Engineer: The target is an L1 transposable element RRM domain-containing protein from Notothenioidei, possibly just one domain of it. Its site spans strands, a helical face and nearby loops.

Target sequence: MPPKPLKAVQAKENNGLREEIKRAISPLKIALDECHDKLRAHEEGLNSFDARLQAMETRYANLNSDYKKLQEKTDDLENRGRRCNLRIIGVPEGLSPDSYTRPRPFILRVHYFQEKERIQRLARQKGRLEFQGKQILIFPDYSADLSRRRAAFSEVKELLRKE

Starting minibinder: MKITFPGPNGITNDTTLEELPEDFEKYYDEMMRDYRRELSEGNYDMAELISNRIAGLAVIVEMYLEEEEANQ

A model of the two together, with the target as the first chain:
Amino acid sequence: MPPKPLKAVQAKENNGLREEIKRAISPLKIALDECHDKLRAHEEGLNSFDARLQAMETRYANLNSDYKKLQEKTDDLENRGRRCNLRIIGVPEGLSPDSYTRPRPFILRVHYFQEKERIQRLARQKGRLEFQGKQILIFPDYSADLSRRRAAFSEVKELLRKE
Amino acid sequence: MKITFPGPNGITNDTTLEELPEDFEKYYDEMMRDYRRELSEGNYDMAELISNRIAGLAVIVEMYLEEEEANQ
């Protein structure tokens, strides 16, 4: 009774089982490869977005810097154009709160700076300025930013003077 | 020596400090008419602005004339 070689029968059955396993695994390998390809494409997309974001952040920083420079230049040009102006403000007598006037300055442009300074000096020397009971105040015409800086400086001078 | 200010009806005027007394006298009645008109129409902000122009110019004229007399 020649037994079938036990190793030969198991090897043939093992080969059939291996082929069956390969057929079952092949769709999973394809699905995993597709998933890997999609993950790689997403990674490349994210890297592209990161590079674009960094470029936009750089452009924003440059624009912000240029904006600040333009603000400074605009304020300087505004003050140069205003250095020869005087703001003349009337103090209302008996003004009703309901008439709701905010003082609107009268702007006087004095084309020569020395004459503007002359008017300011005369106003300081005279003290109280009035015409027909209306009190008048005369100020230099500074930009809003310069006026805030001057107000802060004047406050400090008052604290130091009280020493 | 040139001074620029808004005159009657908002028309811009050029003058000098030496000429300002004559220009103020010349335009005073027109500025007062503008003031009374704006006031009567209920434009109180504009009426106040015109009143400030009249008084401001008058004060500057007064100061200039006082200085000129002191320098004689």
């Amino acid at each position: 009774m020649p037994p079938k070689p036990l190793k030969a029968v198991q090897a043939k059955e093992n080969n059939g089982l291996r082929e069956e396993i390969k057929r079952a695994i092949s769709p999973l390998k394809i699905a995993l490869d597709e998933c890997h390809d999609k993950l790689r494409a997403h990674e490349e997309g994210l890297n592209s977005f990161d590079a674009r974001l960094q470029a936009m952040e750089t452009r924003y920083a440059n624009l912000n810097s240029d904006y600040k420079k333009l603000q400074e230049k605009t304020d300087d040009l505004e003050n140069r154009g205003r250095r020869c102006n005087l703001r003349i403000i009337g103090v209302p007598e008996g003004l009703s709160p309901d008439s709701y006037t905010r003082p609107r300055p009268f702007i006087l442009r004095v084309h020569y700076f020395q004459e503007k300074e002359r008017i300011q000096r005369l106003a300081r020397q005279k003290g109280r300025l009035e015409f027909q009971g209306k009190q008048i105040l005369i100020f230099p015409d500074y930009s809003a930013d310069l006026s805030r800086r001057r107000a802060a400086f004047s406050e400090v001078k008052e604290l130091l003077r009280k020493e | 020596m040139k001074i620029t200010f808004p005159g009657p009806n908002g028309i811009t005027n050029d003058t000098t400090l030496e000429e300002l007394p004559e220009d103020f006298e010349k335009y005073y009645d027109e500025m007062m008419r503008d003031y009374r008109r704006e006031l009567s129409e209920g434009n109180y902000d504009m009426a106040e602005l015109i009143s400030n122009r009249i008084a401001g110019l008058a004060v500057i004229v007064e100061m200039y004339l006082e200085e000129e007399e002191a320098n004689q």

Analyst: The structures are computed rather than measured, as is every verdict on whether binding grows, fades or holds. The binder starts with its first strand paired to target R109 and H111, and its second helix lying across the site.

Engineer: Substitutions are always in the binder. What does A55V do? In the second helix, A55 rests against target F131, K134 and I136.

Analyst: It is predicted to weaken binding greatly. No reliable bound arrangement emerges, perhaps because branched valine needs more room than alanine's methyl group.

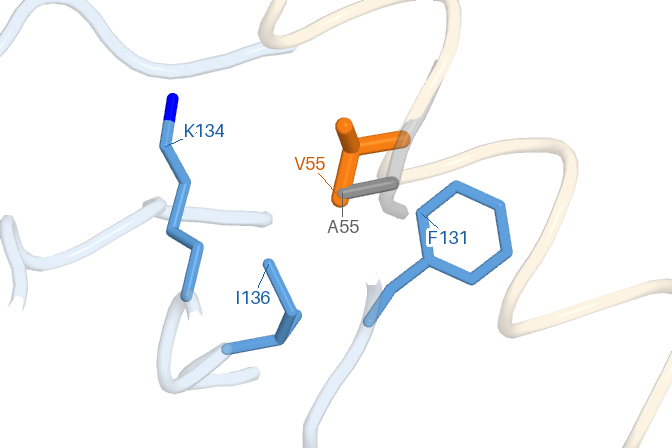
A55V beside target F131, K134 and I136, with the old side chain gray, the new one orange and target residues blue. Here and below, any dashes link polar atoms that lie close in one sampled model; the description keeps to bonds found in a majority of the models.

Engineer: On that helix, N52 touches target G90 and hydrogen-bonds to K134. How about N52E?

Analyst: The modelled interaction gets weaker, with no dependable placement. Glutamate could pair with lysine, but partly burying its charge may cost more than that returns.

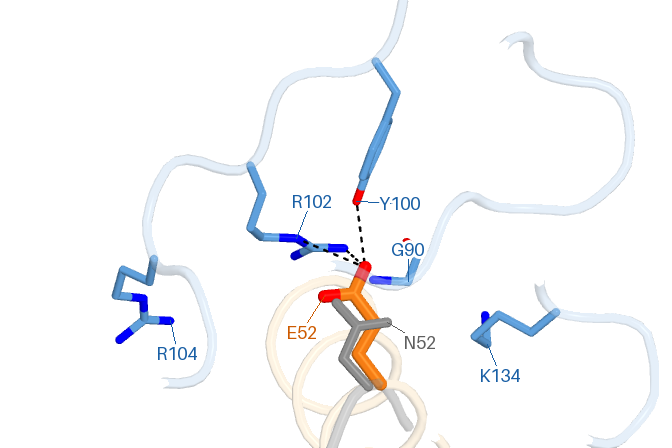
N52E near target G90, R104 and K134.

Engineer: L57, further along, leans on target F106. What happens with L57F?

Analyst: Predicted binding weakens and the docking is uncertain. Aromatic rings can stack, but this space may suit leucine's shape better.

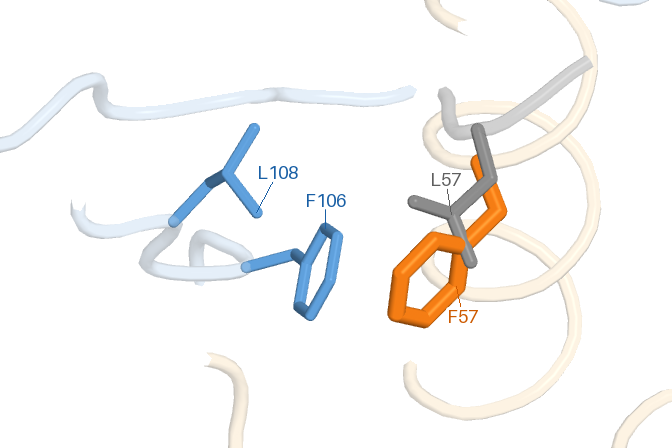
L57F with target F106 and L108.

Engineer: Take K2E, R53L and A55I together. First-strand K2 pairs with target H111, R53 touches target F106, and A55 meets the target's F131 patch.

Analyst: This mutant is predicted to weaken binding and has no clear pose. Crowding at 55 is plausible, but the loss is smaller than with valine alone, and the effects cannot be separated.

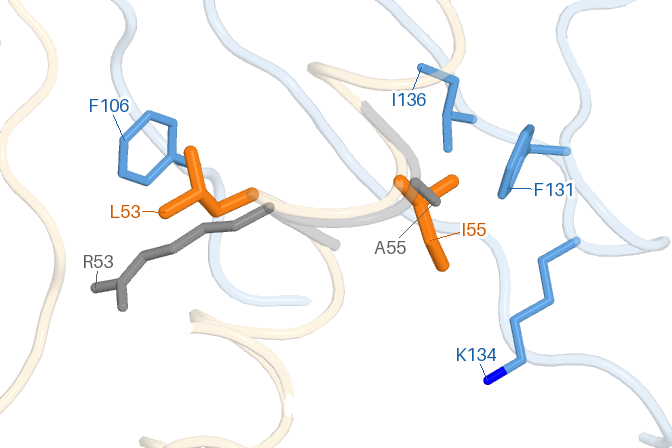
A55I and R53L near target F106, F131, K134 and I136.

Engineer: A58 also faces target F131, a helical turn from A55. And A58L?

Analyst: The modelled interaction gets much weaker, without a convincing complex. The helix probably needs a small residue here to lie close to the ring.

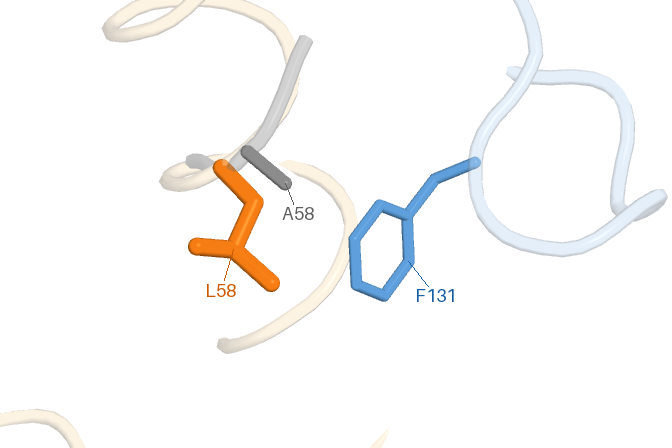
A58L beside target F131.

Engineer: What of L17Y, A55K and L57E? First-helix L17 touches target R118, while the other two meet the target's F131 and F106 patches.

Analyst: Expected binding weakens sharply, and no placement is trustworthy. Putting charges against oily surfaces is a likely cause, though tyrosine may contribute.

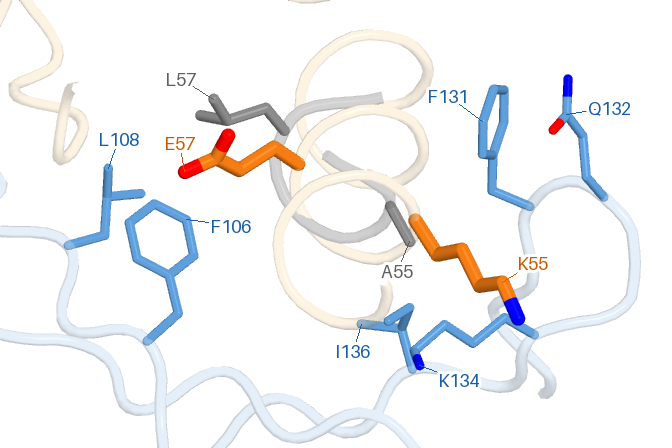
A55K and L57E laid onto the earlier pose, near target F106, L108, F131 and I136.

Engineer: Late in the second helix, M63 nestles against target L122, A123 and K126. How does M63D fare?

Analyst: It is predicted to weaken binding severely, leaving the pose unresolved. Short, charged aspartate presumably cannot replace methionine's long nonpolar surface.

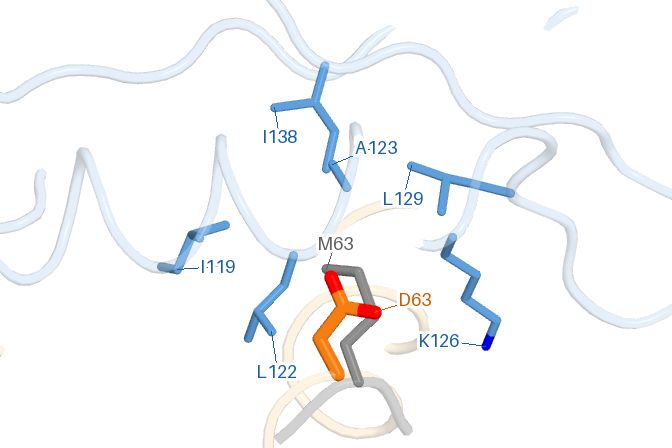
M63D laid onto the earlier pose, near target L122, A123 and K126.

Engineer: And R53M alone, where the helix's arginine lies against target F106?

Analyst: The modelled interaction gets stronger, making this the current lead. M53 keeps that contact, binder L49 joins it, and binder N52 hydrogen-bonds to the target's R104 backbone. Methionine may help by covering the ring without a charge.

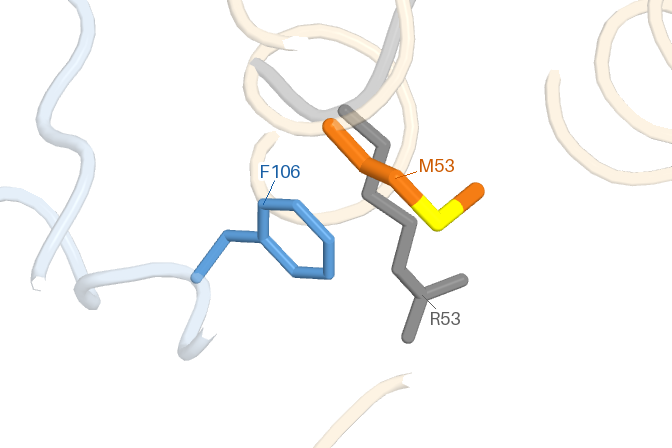
R53M beside target F106.

Engineer: Suppose M53R restores arginine at that ring, alongside N13V in the second strand and S40A in the first helix. Neither N13 nor S40 steadily touches the target.

Analyst: Predicted binding is about unchanged, so the current lead keeps M53. R53 touches target F106, V13 and A40 make no steady contact, and the bond to target R104 disappears. Methionine's advantage may depend on context, or the other substitutions may compensate.

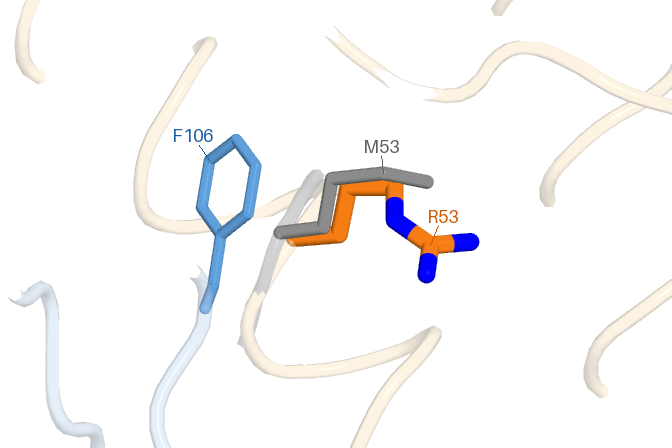
M53R beside target F106.

Engineer: What about T12I, N13V and E67D? Second-strand T12 and N13 lack steady contacts. E67, in the second helix, forms salt bridges with target R118 and R121 and touches L122.

Analyst: They are predicted to strengthen binding greatly, and all enter the current lead. The second strand now pairs with the target: I12 touches target I107 and R109, while V13 bonds to their backbones and meets target F106 and L108. Binder I11 also bonds to target I107. D67 retains target R118 and L122 but loses R121. Isoleucine and valine favor strands, which may explain the pairing, though N13V did not produce it in the previous mutant.

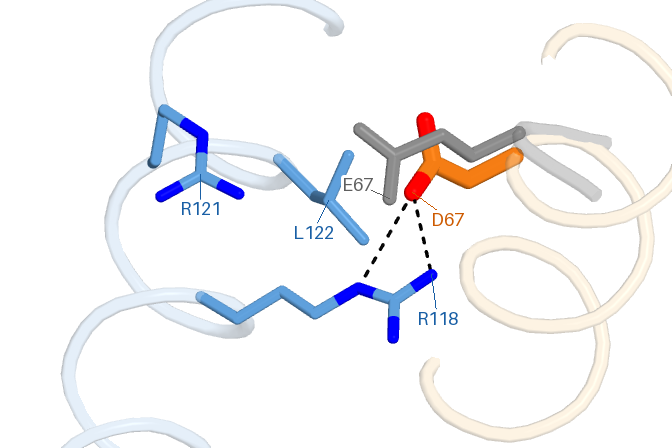
E67D with target R118, R121 and L122.

Engineer: Consider I11F, L57I and E66K. Loop residue I11 has that backbone bond, while helical L57 touches target F106 and E66 forms a salt bridge with target K126.

Analyst: The modelled interaction becomes far weaker, with no credible docking. Lysine facing lysine may repel, but either shape change could also matter.

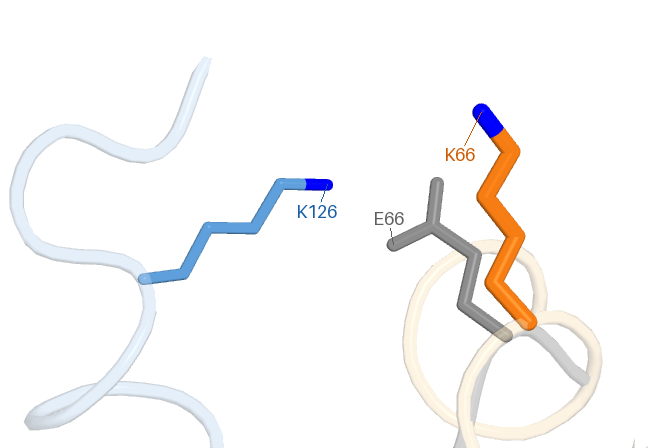
E66K laid onto the earlier pose, beside target K126.

Engineer: P8, in a loop, only grazes target R104. What comes of P8D?

Analyst: Expected binding holds about level, and the current lead stays. D8 finds no steady partner, although binder N9 reaches target R104 and I11 reaches target F106. This position seems peripheral.

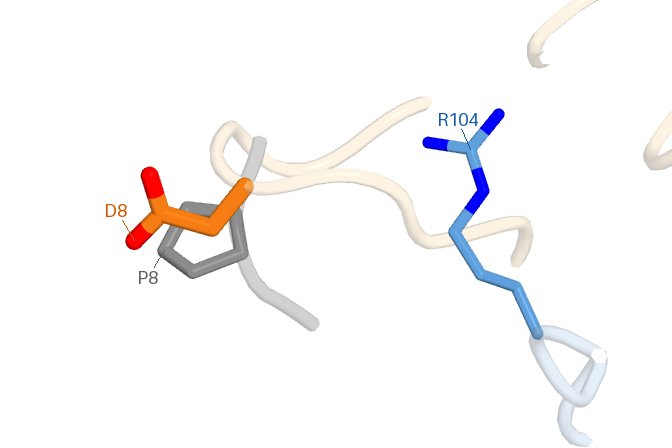
P8D near target R104.

Engineer: How about T16H, E48W and E66W? Loop residue T16 touches target H111, helical E48 skims target P92 and P103, and E66 pairs with target K126.

Analyst: This mutant is predicted to weaken binding greatly. H16 loses contact, W48 meets target E93 and R104, and W66 meets target Q125 and K126. The binder shifts, its first strand returning as the second loses its bonds to target I107. The added bulk apparently cannot repay the lost pairing and salt bridge.

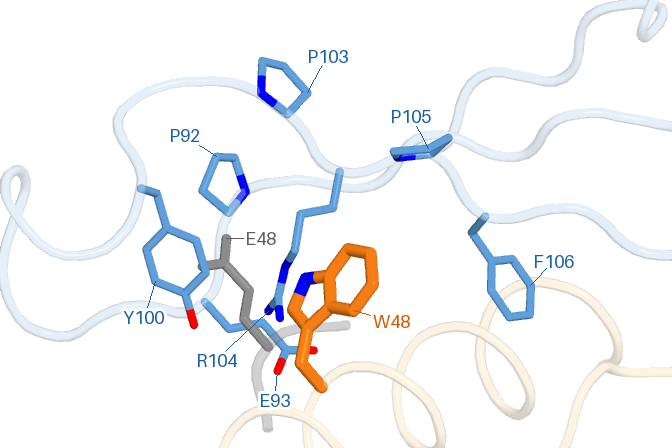
E48W near target P92, E93, P103 and R104.

Engineer: K26, in the first helix, has no steady target contact. And K26E?

Analyst: The modelled interaction gets much weaker. E26 has no partner either, yet the pose shifts toward the first strand again. Local contacts do not explain this.

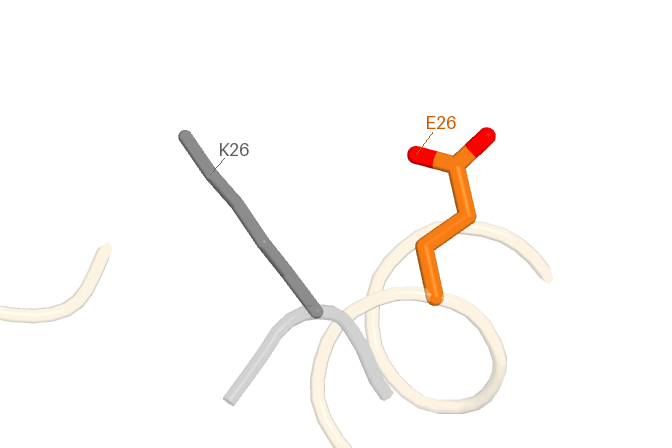
K26E, with no target residue close enough to draw.

Engineer: R37 shares that helix and also lacks a steady target partner. What does R37E do?

Analyst: Predicted binding stays much the same, and the substitution is not kept. E37 remains off the interface, which probably explains the tolerance.

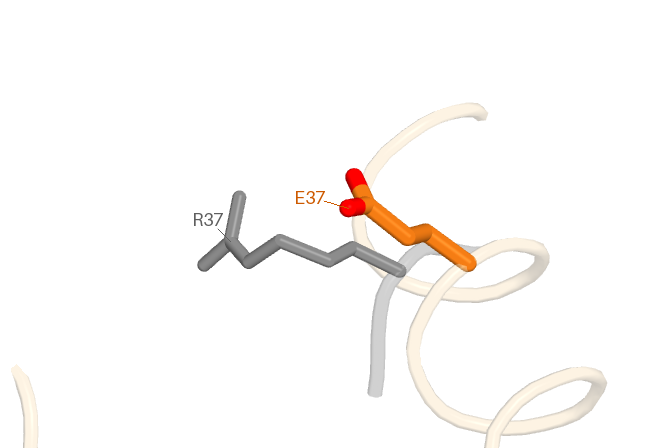
R37E, with no target residue close enough to draw.

Engineer: What about A55K by itself? In the current lead, A55 sits against target F131.

Analyst: It is predicted to weaken binding sharply. Lysine reaches target V91 and L95 and hydrogen-bonds to the P92 backbone, while binder N52 loses target G90 and K134. Accommodating a long side chain seems to disturb its neighbor.

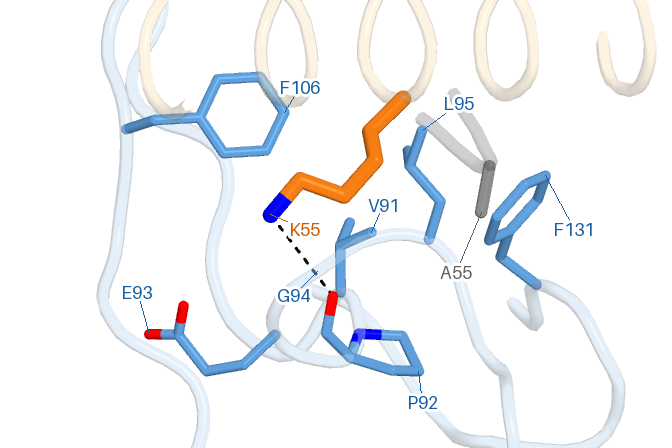
A55K among target V91, P92, L95 and F131.

Engineer: Take V13L, D34E and D67Y. V13 pairs with the target strand, first-helix D34 has no steady contact, and D67 meets target R118 and L122.

Analyst: The computed interaction gets far weaker. In a shifted pose, L13 and E34 lack steady contacts, and Y67 keeps target L122 without the salt bridge. Leucine's lower strand preference and the lost charge are both plausible causes.

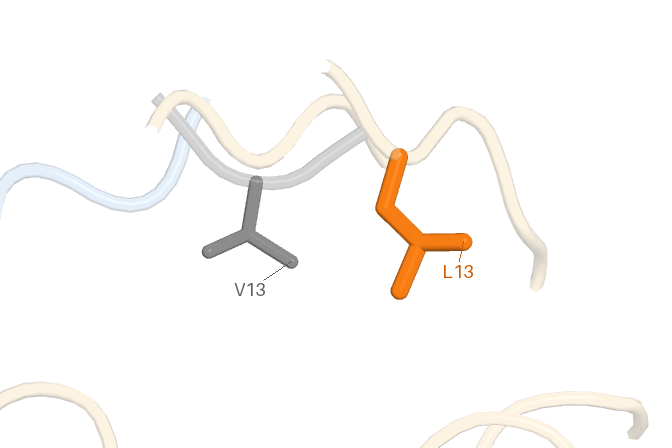
V13L with the old binder laid onto the new pose and no target residue close enough to draw.

Engineer: And I12F, N52A and V59I? I12 touches target I107 and R109, N52 bonds to target K134, and helical V59 sits among target L129, E130, F131 and I136.

Analyst: Predicted binding weakens greatly. F12 disengages, A52 only brushes the target, and I59 keeps valine's partners as the binder shifts toward first-strand pairing. That suggests trouble at 12 or 52, without isolating either.

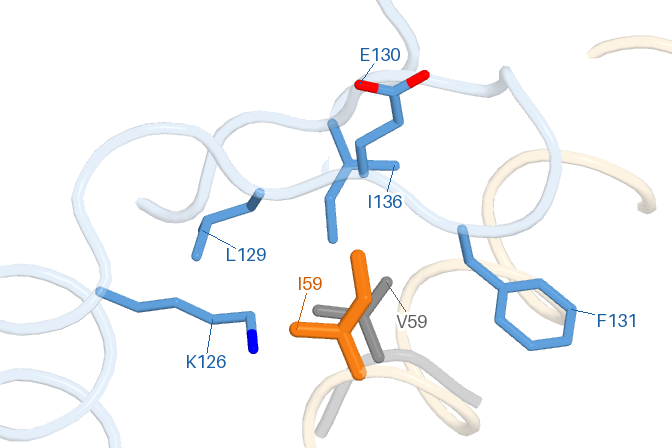
V59I among target L129, E130, F131 and I136.

Engineer: What of N52L, V59A and E66Q? These helical positions hold the hydrogen bond to target K134, the packing around target L129 and the salt bridge to target K126.

Analyst: The modelled interaction gets much weaker, and no reliable pose appears. Leucine's side chain cannot hydrogen-bond, alanine fills less space and glutamine has no charge, so any could contribute.

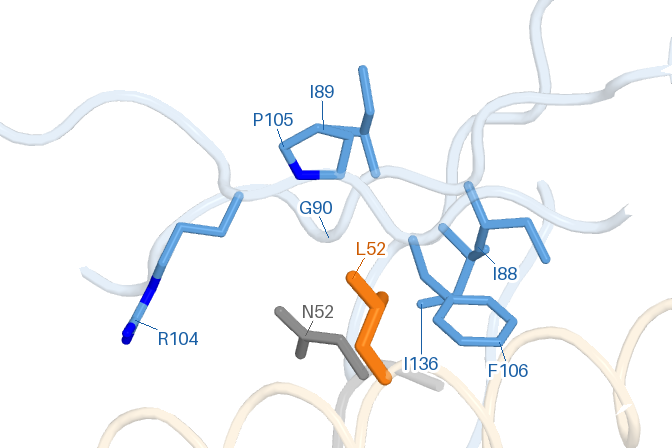
N52L near target I88, G90, R104 and I136.

Engineer: Which design comes out best overall?

Analyst: The one carrying T12I, N13V, R53M and E67D. It is predicted to bind far more strongly than the start, with moderate confidence in its interface.

Final sequence: MKITFPGPNGIIVDTTLEELPEDFEKYYDEMMRDYRRELSEGNYDMAELISNMIAGLAVIVEMYLEDEEANQ

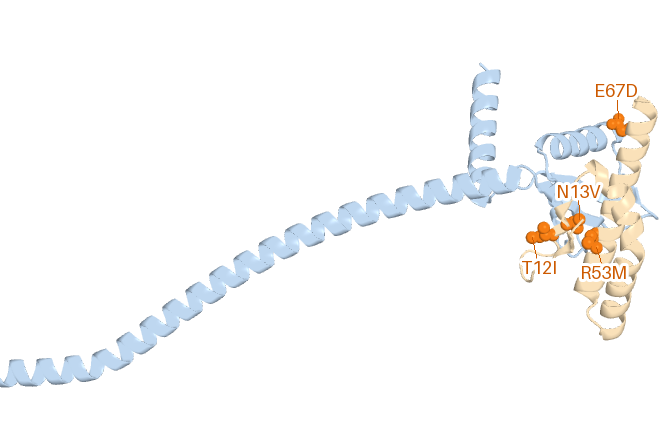
The final complex, with the target pale blue, the binder pale orange and side chains differing from the start as orange spheres.

Engineer: So what does this target want from a binder?

Analyst: The predictions favor a strand paired along target I107, R109 and H111, with branched nonpolar residues at binder positions 12 and 13. On the binder's second helix, they favor M53 and L57 against target F106, alanines at 55 and 58 against target F131, and nonpolar V59 and M63. Around that core, they favor neutral N52 bonding to target K134, and acids at 66 to 68 facing target K126 and R118. They argue against enlarging those alanines, charging the nonpolar core or disturbing the strand pairing, which even a distant substitution like K26E can upset.